Client: The site on my target, the L-amino acid N-acyltransferase YncA from Clostridium, features a helical isoleucine set among leucines and charged side chains.

The target sequence is: MIRRATLDDLESIMEIIKDTVMEMNKEGNYQWNSSYPLEADFIKDIKKGELFLEEEHGEVLGFICLNMSEAEEYKELKWDFEGEAVVIHRMAVNPKSRNKGVGSKLMNYAEEFALSNNISYIKTDTNEINIKMNNLFKKCGYKLFGKVQLKGYDSLFPCYGKAINK

My starting design, a 75-residue minibinder, is: MTEEESYELAARRYEQAKPIINARLRPYVPAGERERETRRVGVEMLKAWEASDATDFSAFLEDFIERAIAEIRAR

Folding the sequences together gives this model.
């Protein structure tokens, strides 16, 4: 069931991050680290009411951050949409809950969130080395519009967009 | 103060407090539990601060940490 996160969820969120980093490091991927994402990032998401969780039987299986705030670097790209868009930010699935459709549930919720706000477009980005997230966006029908370099990273960030119909 | 400034302040308060809490808990919490306990105390502190009428964060934080240590020692 998808619900809004509270500060009491911070421990579960950070355990998902820790487990995700362990899995990525095991695969040679060091894109997430001790400097990002931090508790402070999630505290802001929670206080704004922008962080949502998939929870079953008291266990947090994944999370997604949704708002209308675009990175400044998005201005470098020629999107096929003009206007306000929903933006997917910090998203992860508990590695222990893989193959349960949690990622798809969170992506479906993002589309429901957009429609409920009378917004017909979603934008997002991920690190080019985050193979799982890049594949998820492509599977969900997101179109690639280019790559940007975010401050503090050597890698590029593919940026995706999708028009959402009623 | 805007809503955005309020959210940023909450995050900054937590970031300011976390290393102080960690250092103060160190004598009373096993190394394997310190990160989890620091996060727990930090979250409870932030909730209590925002629910209070206090205006001096440093004084509030010091008092909160002393109470948290007392609670831990009573276990």
């Amino acid at each position: 069931m998808i619900r809004r996160a509270t500060l009491d969820d911070l421990e579960s969120i950070m355990e998902i991050i820790k487990d995700t980093v362990m899995e990525m490091n095991k695969e040679g991927n060091y894109q997430w680290n001790s400097s990002y994402p931090l508790e402070a990032d999630f505290i802001k998401d929670i206080k704004k009411g922008e962080l949502f969780l998939e929870e079953e039987h008291g266990e947090v299986l994944g999370f997604i951050c949704l708002n209308m705030s675009e990175a400044e670097e998005y201005k470098e790209l020629k999107w096929d949409f003009e206007g306000e868009a929903v933006v997917i930010h910090r998203m992860a699935v508990n590695p222990k809950s893989r193959n349960k459709g949690v990622g798809s549930k969170l992506m479906n919720y993002a589309e429901e969130f957009a429609l409920s706000n009378n917004i017909s477009y979603i934008k997002t980005d991920t690190n080019e080395i985050n193979i799982k997230m890049n594949n998820l966006f492509k599977k969900c029908g997101y179109k690639l519009f280019g790559k940007v370099q975010l401050k503090g990273y050597d890698s590029l960030f593919p940026c995706y967009g999708k028009a959402i119909n009623k | 103060m805007t809503e955005e400034e309020s959210y940023e302040l909450a995050a900054r308060r937590y970031e300011q407090a976390k290393p102080i809490i960690n250092a103060r808990l160190r004598p009373y919490v096993p190394a394997g539990e310190r990160e989890r306990e620091t996060r727990r105390v930090g979250v409870e502190m932030l909730k209590a601060w925002e629910a209070s009428d206090a205006t001096d964060f440093s004084a509030f934080l010091e008092d909160f940490i002393e109470r948290a240590i007392a609670e831990i020692r009573a276990r």

Consultant: That isoleucine is target Ile43. The binder's first helix runs along target Glu39 to Lys48, and its second covers target Leu7 to Glu15. All structures and binding effects here are computed, and only experiments could confirm them.

Client: What happens with binder Tyr14 to Met plus Arg36 to Tyr?

Consultant: Tyr14, on the first helix, rests against target Glu39 and Ile43. Arg36, on the second, forms salt bridges with target Glu11 and Glu15. This mutant is a far poorer predicted binder. Met keeps only the Ile43 contact, and the new Tyr meets Glu11 without pairing charges. Either substitution could be responsible.

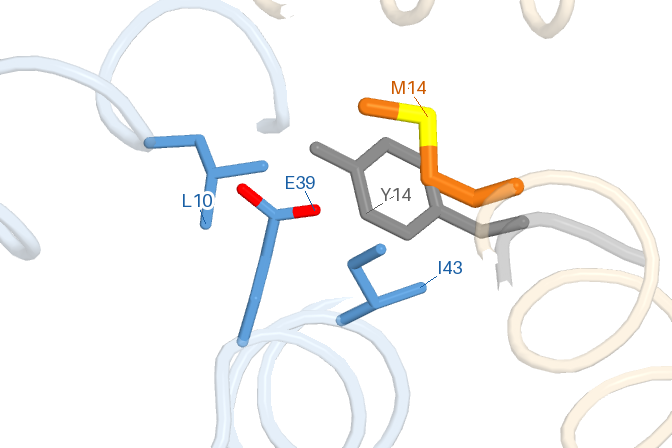
Binder Tyr14 to Met near target Leu10, Glu39 and Ile43, with the old side chain gray, the new one orange and target residues blue. In every panel, a dashed line is a polar contact in that particular model; the text goes by what most predictions agree on, which may be fewer bonds.

Client: And binder Tyr14 to Phe alone?

Consultant: This removes the hydroxyl from the ring lying on target Glu39 and Ile43. The prediction is essentially unchanged, so Tyr stays. Phe keeps both contacts and reaches target Leu10, which suggests the hydroxyl is dispensable.

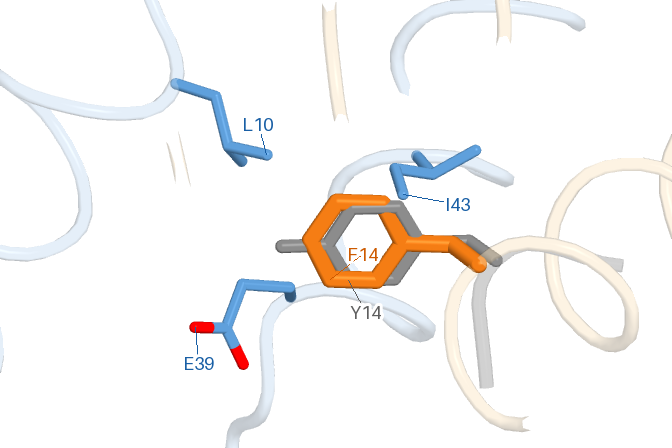
Binder Tyr14 to Phe, with target Leu10, Glu39 and Ile43.

Client: What about binder Asn22 to Ser?

Consultant: Asn22, further along the first helix, has no lasting contact with the target. The predicted effect is neutral. Ser makes none either, probably because the position lies outside the interface.

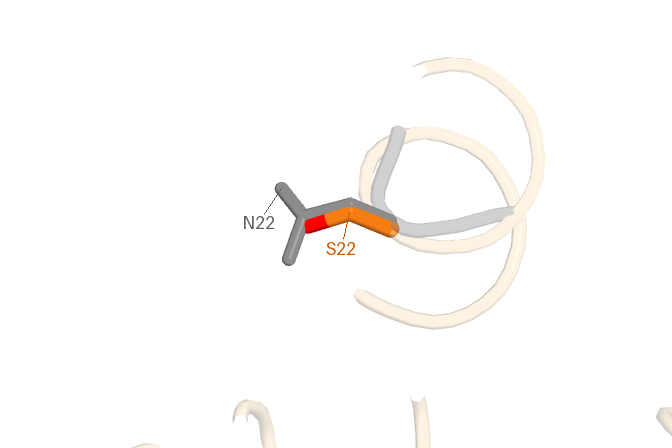
Binder Asn22 to Ser, with no target residue close enough to show.

Client: How does binder Lys47 to Gln fare?

Consultant: This second-helix lysine leans on target Leu7 and pairs with target Asp8. The mutant is disfavored by the calculation. Gln still touches Leu7, but a neutral amide cannot form the salt bridge, which is the likely cost.

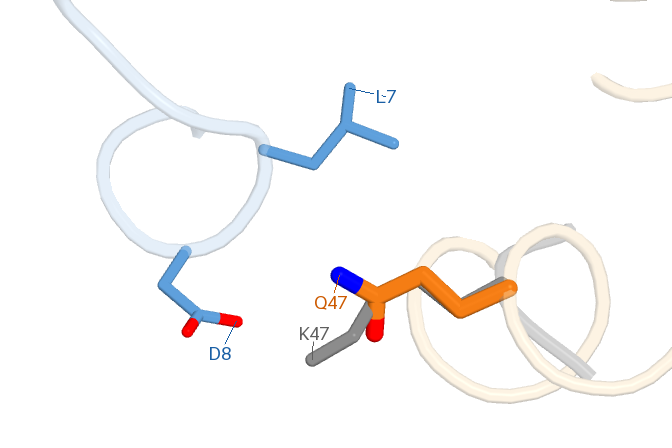
Binder Lys47 to Gln, beside target Leu7 and Asp8.

Client: And binder Arg39 to Lys?

Consultant: From the second helix, Arg39 lies across target Leu10, Glu11 and Met14, and forms salt bridges with target Glu11 and Glu39. The mutant is expected to be a much weaker binder. It has no reliable placement on the target, so its contacts are unknown. Lys keeps the charge, but presumably cannot span both glutamates as arginine's broad guanidinium group does.

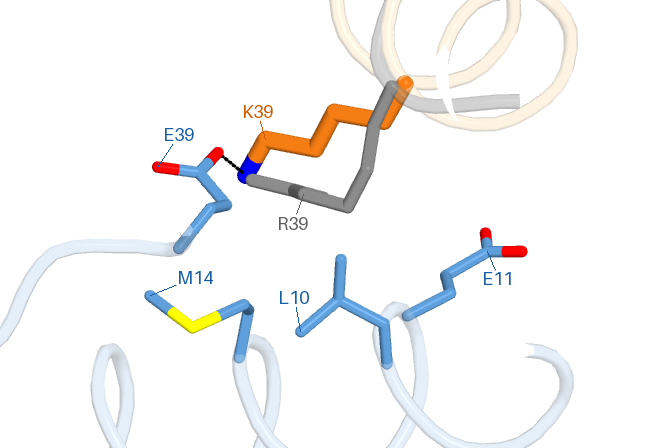
Binder Arg39 to Lys, among target Leu10, Glu11, Met14 and Glu39.

Client: What does binder Val43 to Tyr do?

Consultant: Val43, a helical turn further on, sits against target Leu7 and Leu10. The predicted effect is strongly negative. No trustworthy bound arrangement emerges, perhaps because the large ring cannot fit where valine meets the leucines.

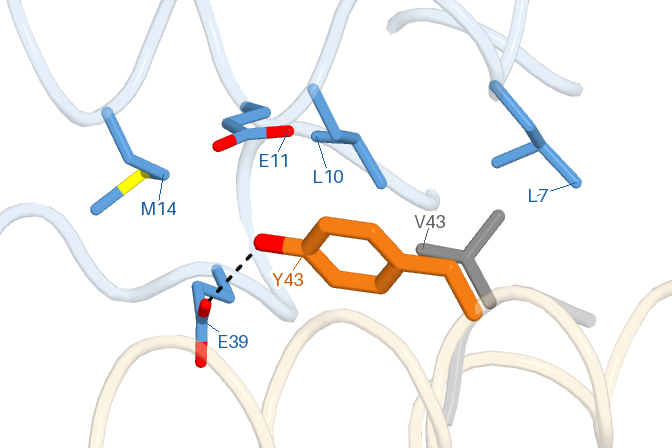
Binder Val43 to Tyr, with target Leu7, Leu10, Glu11, Met14 and Glu39.

Client: What about binder Arg36 to Lys?

Consultant: Arg36 touches target Glu11 and pairs with both it and target Glu15. The mutant performs about the same in silico, and Arg stays. Lys still lies against Glu11 but forms neither salt bridge, so those particular pairings appear optional.

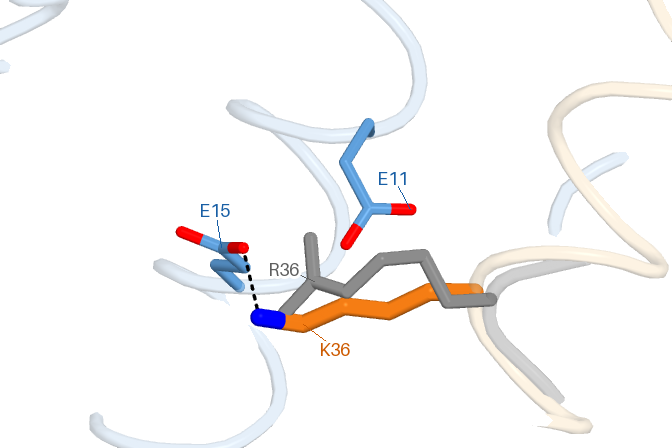
Binder Arg36 to Lys, near target Glu11 and Glu15.

Client: Suppose binder Glu8 to Tyr comes with Val43 to Ile?

Consultant: Glu8, on the first helix, pairs with target Lys44, while Val43 contacts target Leu7 and Leu10. The mutant underperforms in silico. Both new side chains keep those neighbors, but the Lys44 salt bridge goes, as does the one from binder Glu4 to target Lys48. Binder Arg39 also leaves target Leu10. Lost charge pairing, crowding by Ile, or both could explain it.

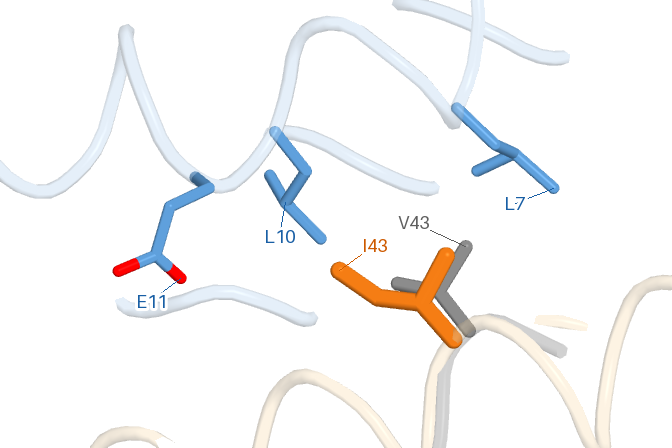
Binder Val43 to Ile, with target Leu7, Leu10 and Glu11.

Client: And binder Ala11 to Glu with Glu15 to Trp?

Consultant: Both first-helix residues touch target Ala40, and Ala11 also meets target Lys44. The pair is heavily disfavored by the calculation. The complex cannot be modelled with confidence. Added bulk may hold the helices apart, though neither substitution can be singled out.

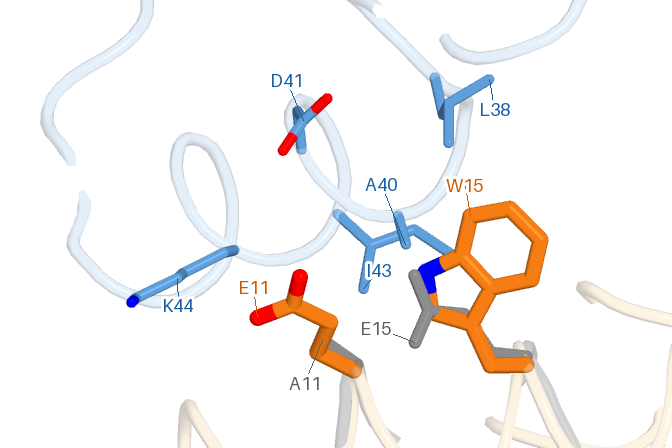
Binder Ala11 to Glu and Glu15 to Trp, with target Leu38, Ala40, Asp41, Ile43 and Lys44.

Client: How about binder Tyr14 to Ile?

Consultant: The tyrosine covers target Glu39 and Ile43. This mutant is a much poorer predicted binder. Ile reaches only Ile43, while binder Val43 loses target Leu10 and binder Leu46 loses target Ile43. Since Phe is tolerated, the position seems to need a flat aromatic ring, beyond hydrophobicity alone.

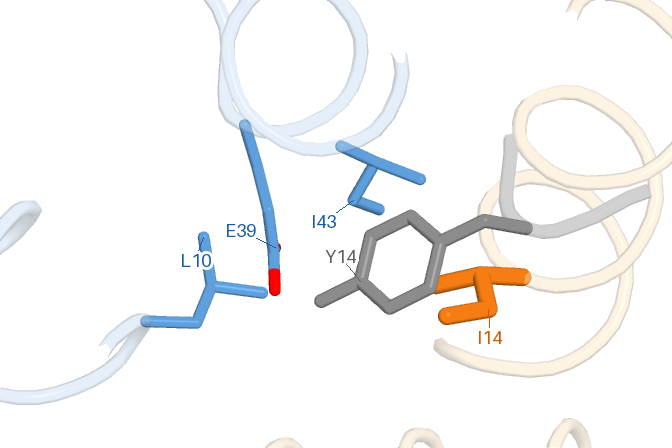
Binder Tyr14 to Ile, beside target Leu10, Glu39 and Ile43.

Client: And binder Arg36 to Asn?

Consultant: Again the starting partners are target Glu11 and Glu15. The predicted effect is negative, leaving the starting sequence as the best design so far. Asn only grazes Glu11, and binder Arg39 loses its salt bridge to that glutamate. Given the Lys result, a long, positive side chain probably suits this acidic patch.

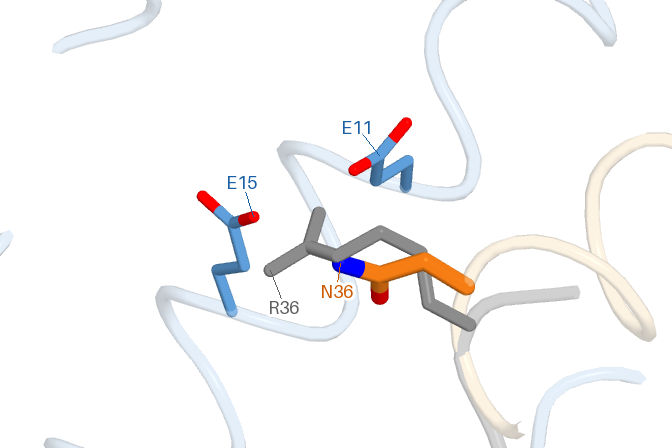
Binder Arg36 to Asn, near target Glu11 and Glu15.

Client: What about binder Ala10 to Phe together with Tyr14 to Phe?

Consultant: Ala10, on the first helix, touches just target Lys47, and Tyr14 lies on target Glu39 and Ile43. The mutant is expected to be a stronger binder and becomes the best design so far, so both substitutions carry forward. Phe10 spans target Leu7, Ile43 and Lys47, and Phe14 keeps the tyrosine's contacts, although binder Lys47 leaves target Leu7. Because Phe14 alone is neutral, the gain likely comes from Phe10 covering hydrophobic surface across both target helices.

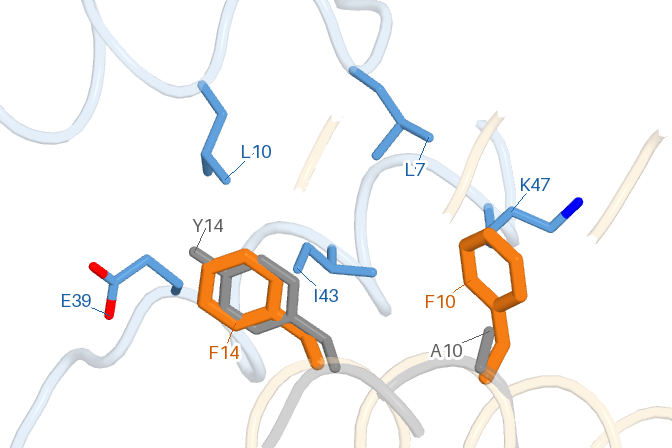
Binder Ala10 to Phe and Tyr14 to Phe, with target Leu7, Leu10, Glu39, Ile43 and Lys47.

Client: On that background, what does binder Ala11 to Tyr do?

Consultant: Ala11 now nestles against target Ala40, Ile43 and Lys44. The mutant underperforms badly in silico. It finds no dependable docking position, which suggests that a space fitting a methyl group cannot take a ring.

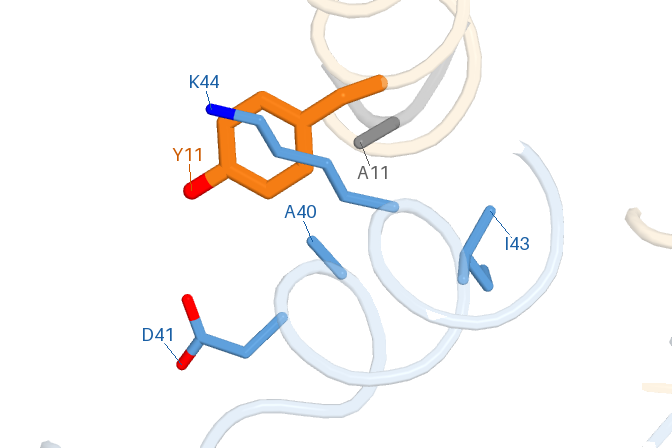
Binder Ala11 to Tyr, among target Ala40, Asp41, Ile43 and Lys44.

Client: And binder Ala11 to Gly?

Consultant: That removes the methyl group touching target Ala40, Ile43 and Lys44. The mutant is a poorer predicted binder. Gly only brushes Ala40 and Ile43. It probably leaves a gap, and its flexibility may also loosen the helix.

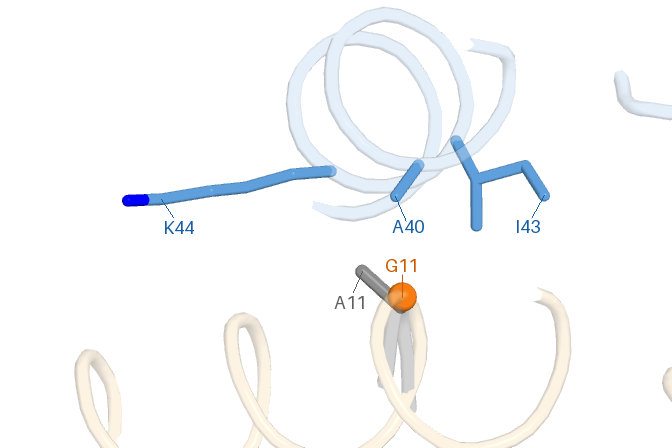
Binder Ala11 to Gly, with target Ala40, Ile43 and Lys44.

Client: What about binder Glu62 to Asp?

Consultant: Glu62 is on the third helix, with no persistent target contact. The calculation is indifferent, and Glu stays. Asp also makes no lasting contact, so the interface presumably goes undisturbed.

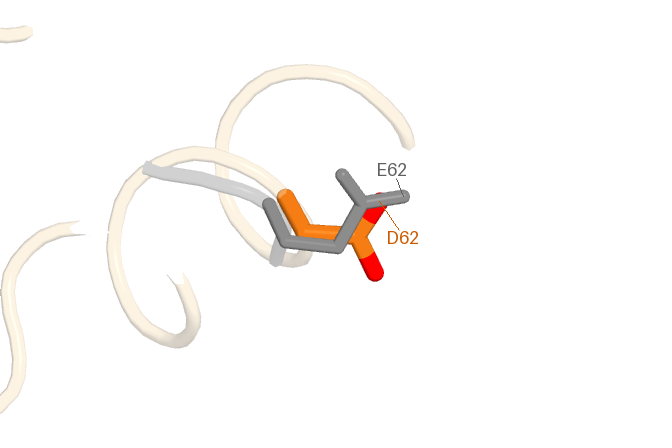
Binder Glu62 to Asp, with no target residue near enough to draw.

Client: And binder Phe10 to Ala with Ala11 to Ile?

Consultant: Phe10 covers target Leu7, Ile43 and Lys47, and Ala11 meets target Ala40, Ile43 and Lys44. The mutant is expected to be a far weaker binder. Binder Ala10 retains only target Lys47, and binder Ile11 only target Lys44. Losing the ring and forcing a branched residue into a tight spot may both contribute.

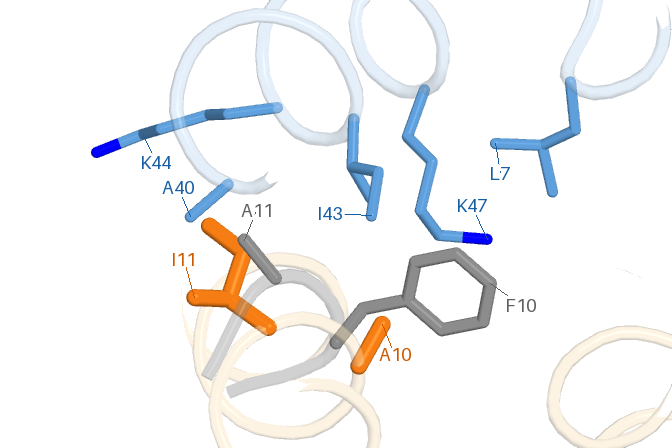
Binder Phe10 to Ala and Ala11 to Ile, with target Leu7, Ala40, Ile43, Lys44 and Lys47.

Client: How does binder Glu15 to Thr fare?

Consultant: In the best design so far, this glutamate touches target Ala40 and hydrogen-bonds to its backbone, while sitting near the like charge of target Glu39. The mutant is favored by the calculation, and the substitution is kept. Thr hardly reaches Ala40, so added contact does not explain the gain. Relief of charge repulsion plausibly outweighs the lost hydrogen bond.

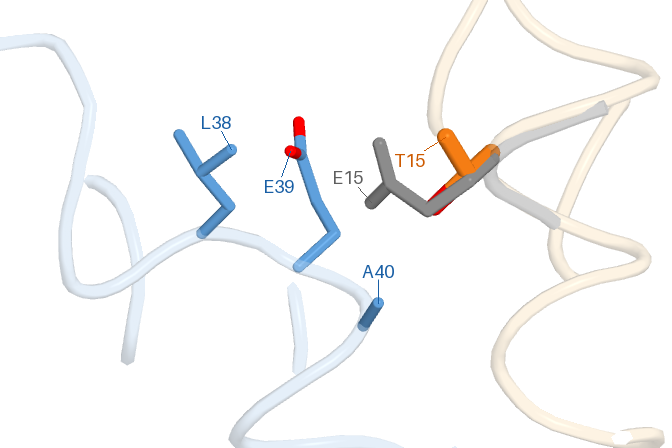
Binder Glu15 to Thr, near target Leu38, Glu39 and Ala40.

Client: Which design comes out best overall?

Consultant: The binder carrying Ala10 to Phe, Tyr14 to Phe and Glu15 to Thr. It is a far better predicted binder than the starting design, and its interface is modelled with confidence.

Its sequence is: MTEEESYELFARRFTQAKPIINARLRPYVPAGERERETRRVGVEMLKAWEASDATDFSAFLEDFIERAIAEIRAR

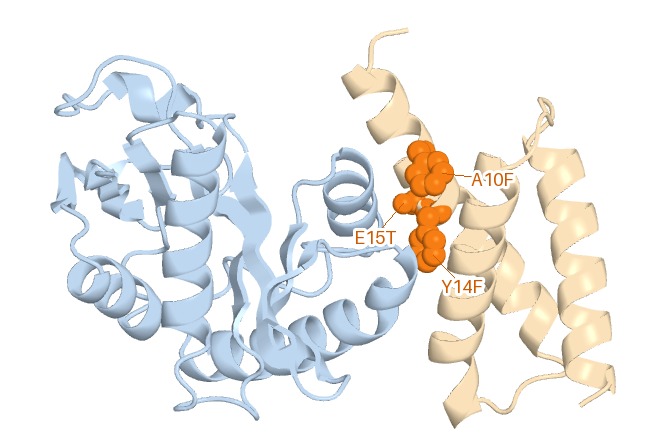
The whole final complex, with the target pale blue, the binder pale orange and side chains that differ from the start as orange spheres.

Client: So what does this target want from a binder?

Consultant: The predictions favor a closely fitted hydrophobic center over target Leu7, Leu10 and Ile43. On the binder, that means Phe at position 10, an aromatic ring at 14, and Ala at 11, where both Gly and Tyr do worse. Compact Val suits binder position 43, where Tyr is strongly disfavored.

Around that center, they favor complementary charges. Binder position 39 calls specifically for Arg, linking target Glu11 and Glu39, whereas binder position 36 accepts Arg or Lys. Binder Lys47 is best kept opposite target Asp8. Binder Glu4, Glu8 and Glu50 pair with the target's lysines at 44, 47 and 48, though no mutant isolates their value.

The predictions argue against adding bulk at binder positions 11 and 43, removing the ring at 14, neutralizing 36 or 47, and leaving an acidic side chain at 15, next to target Glu39.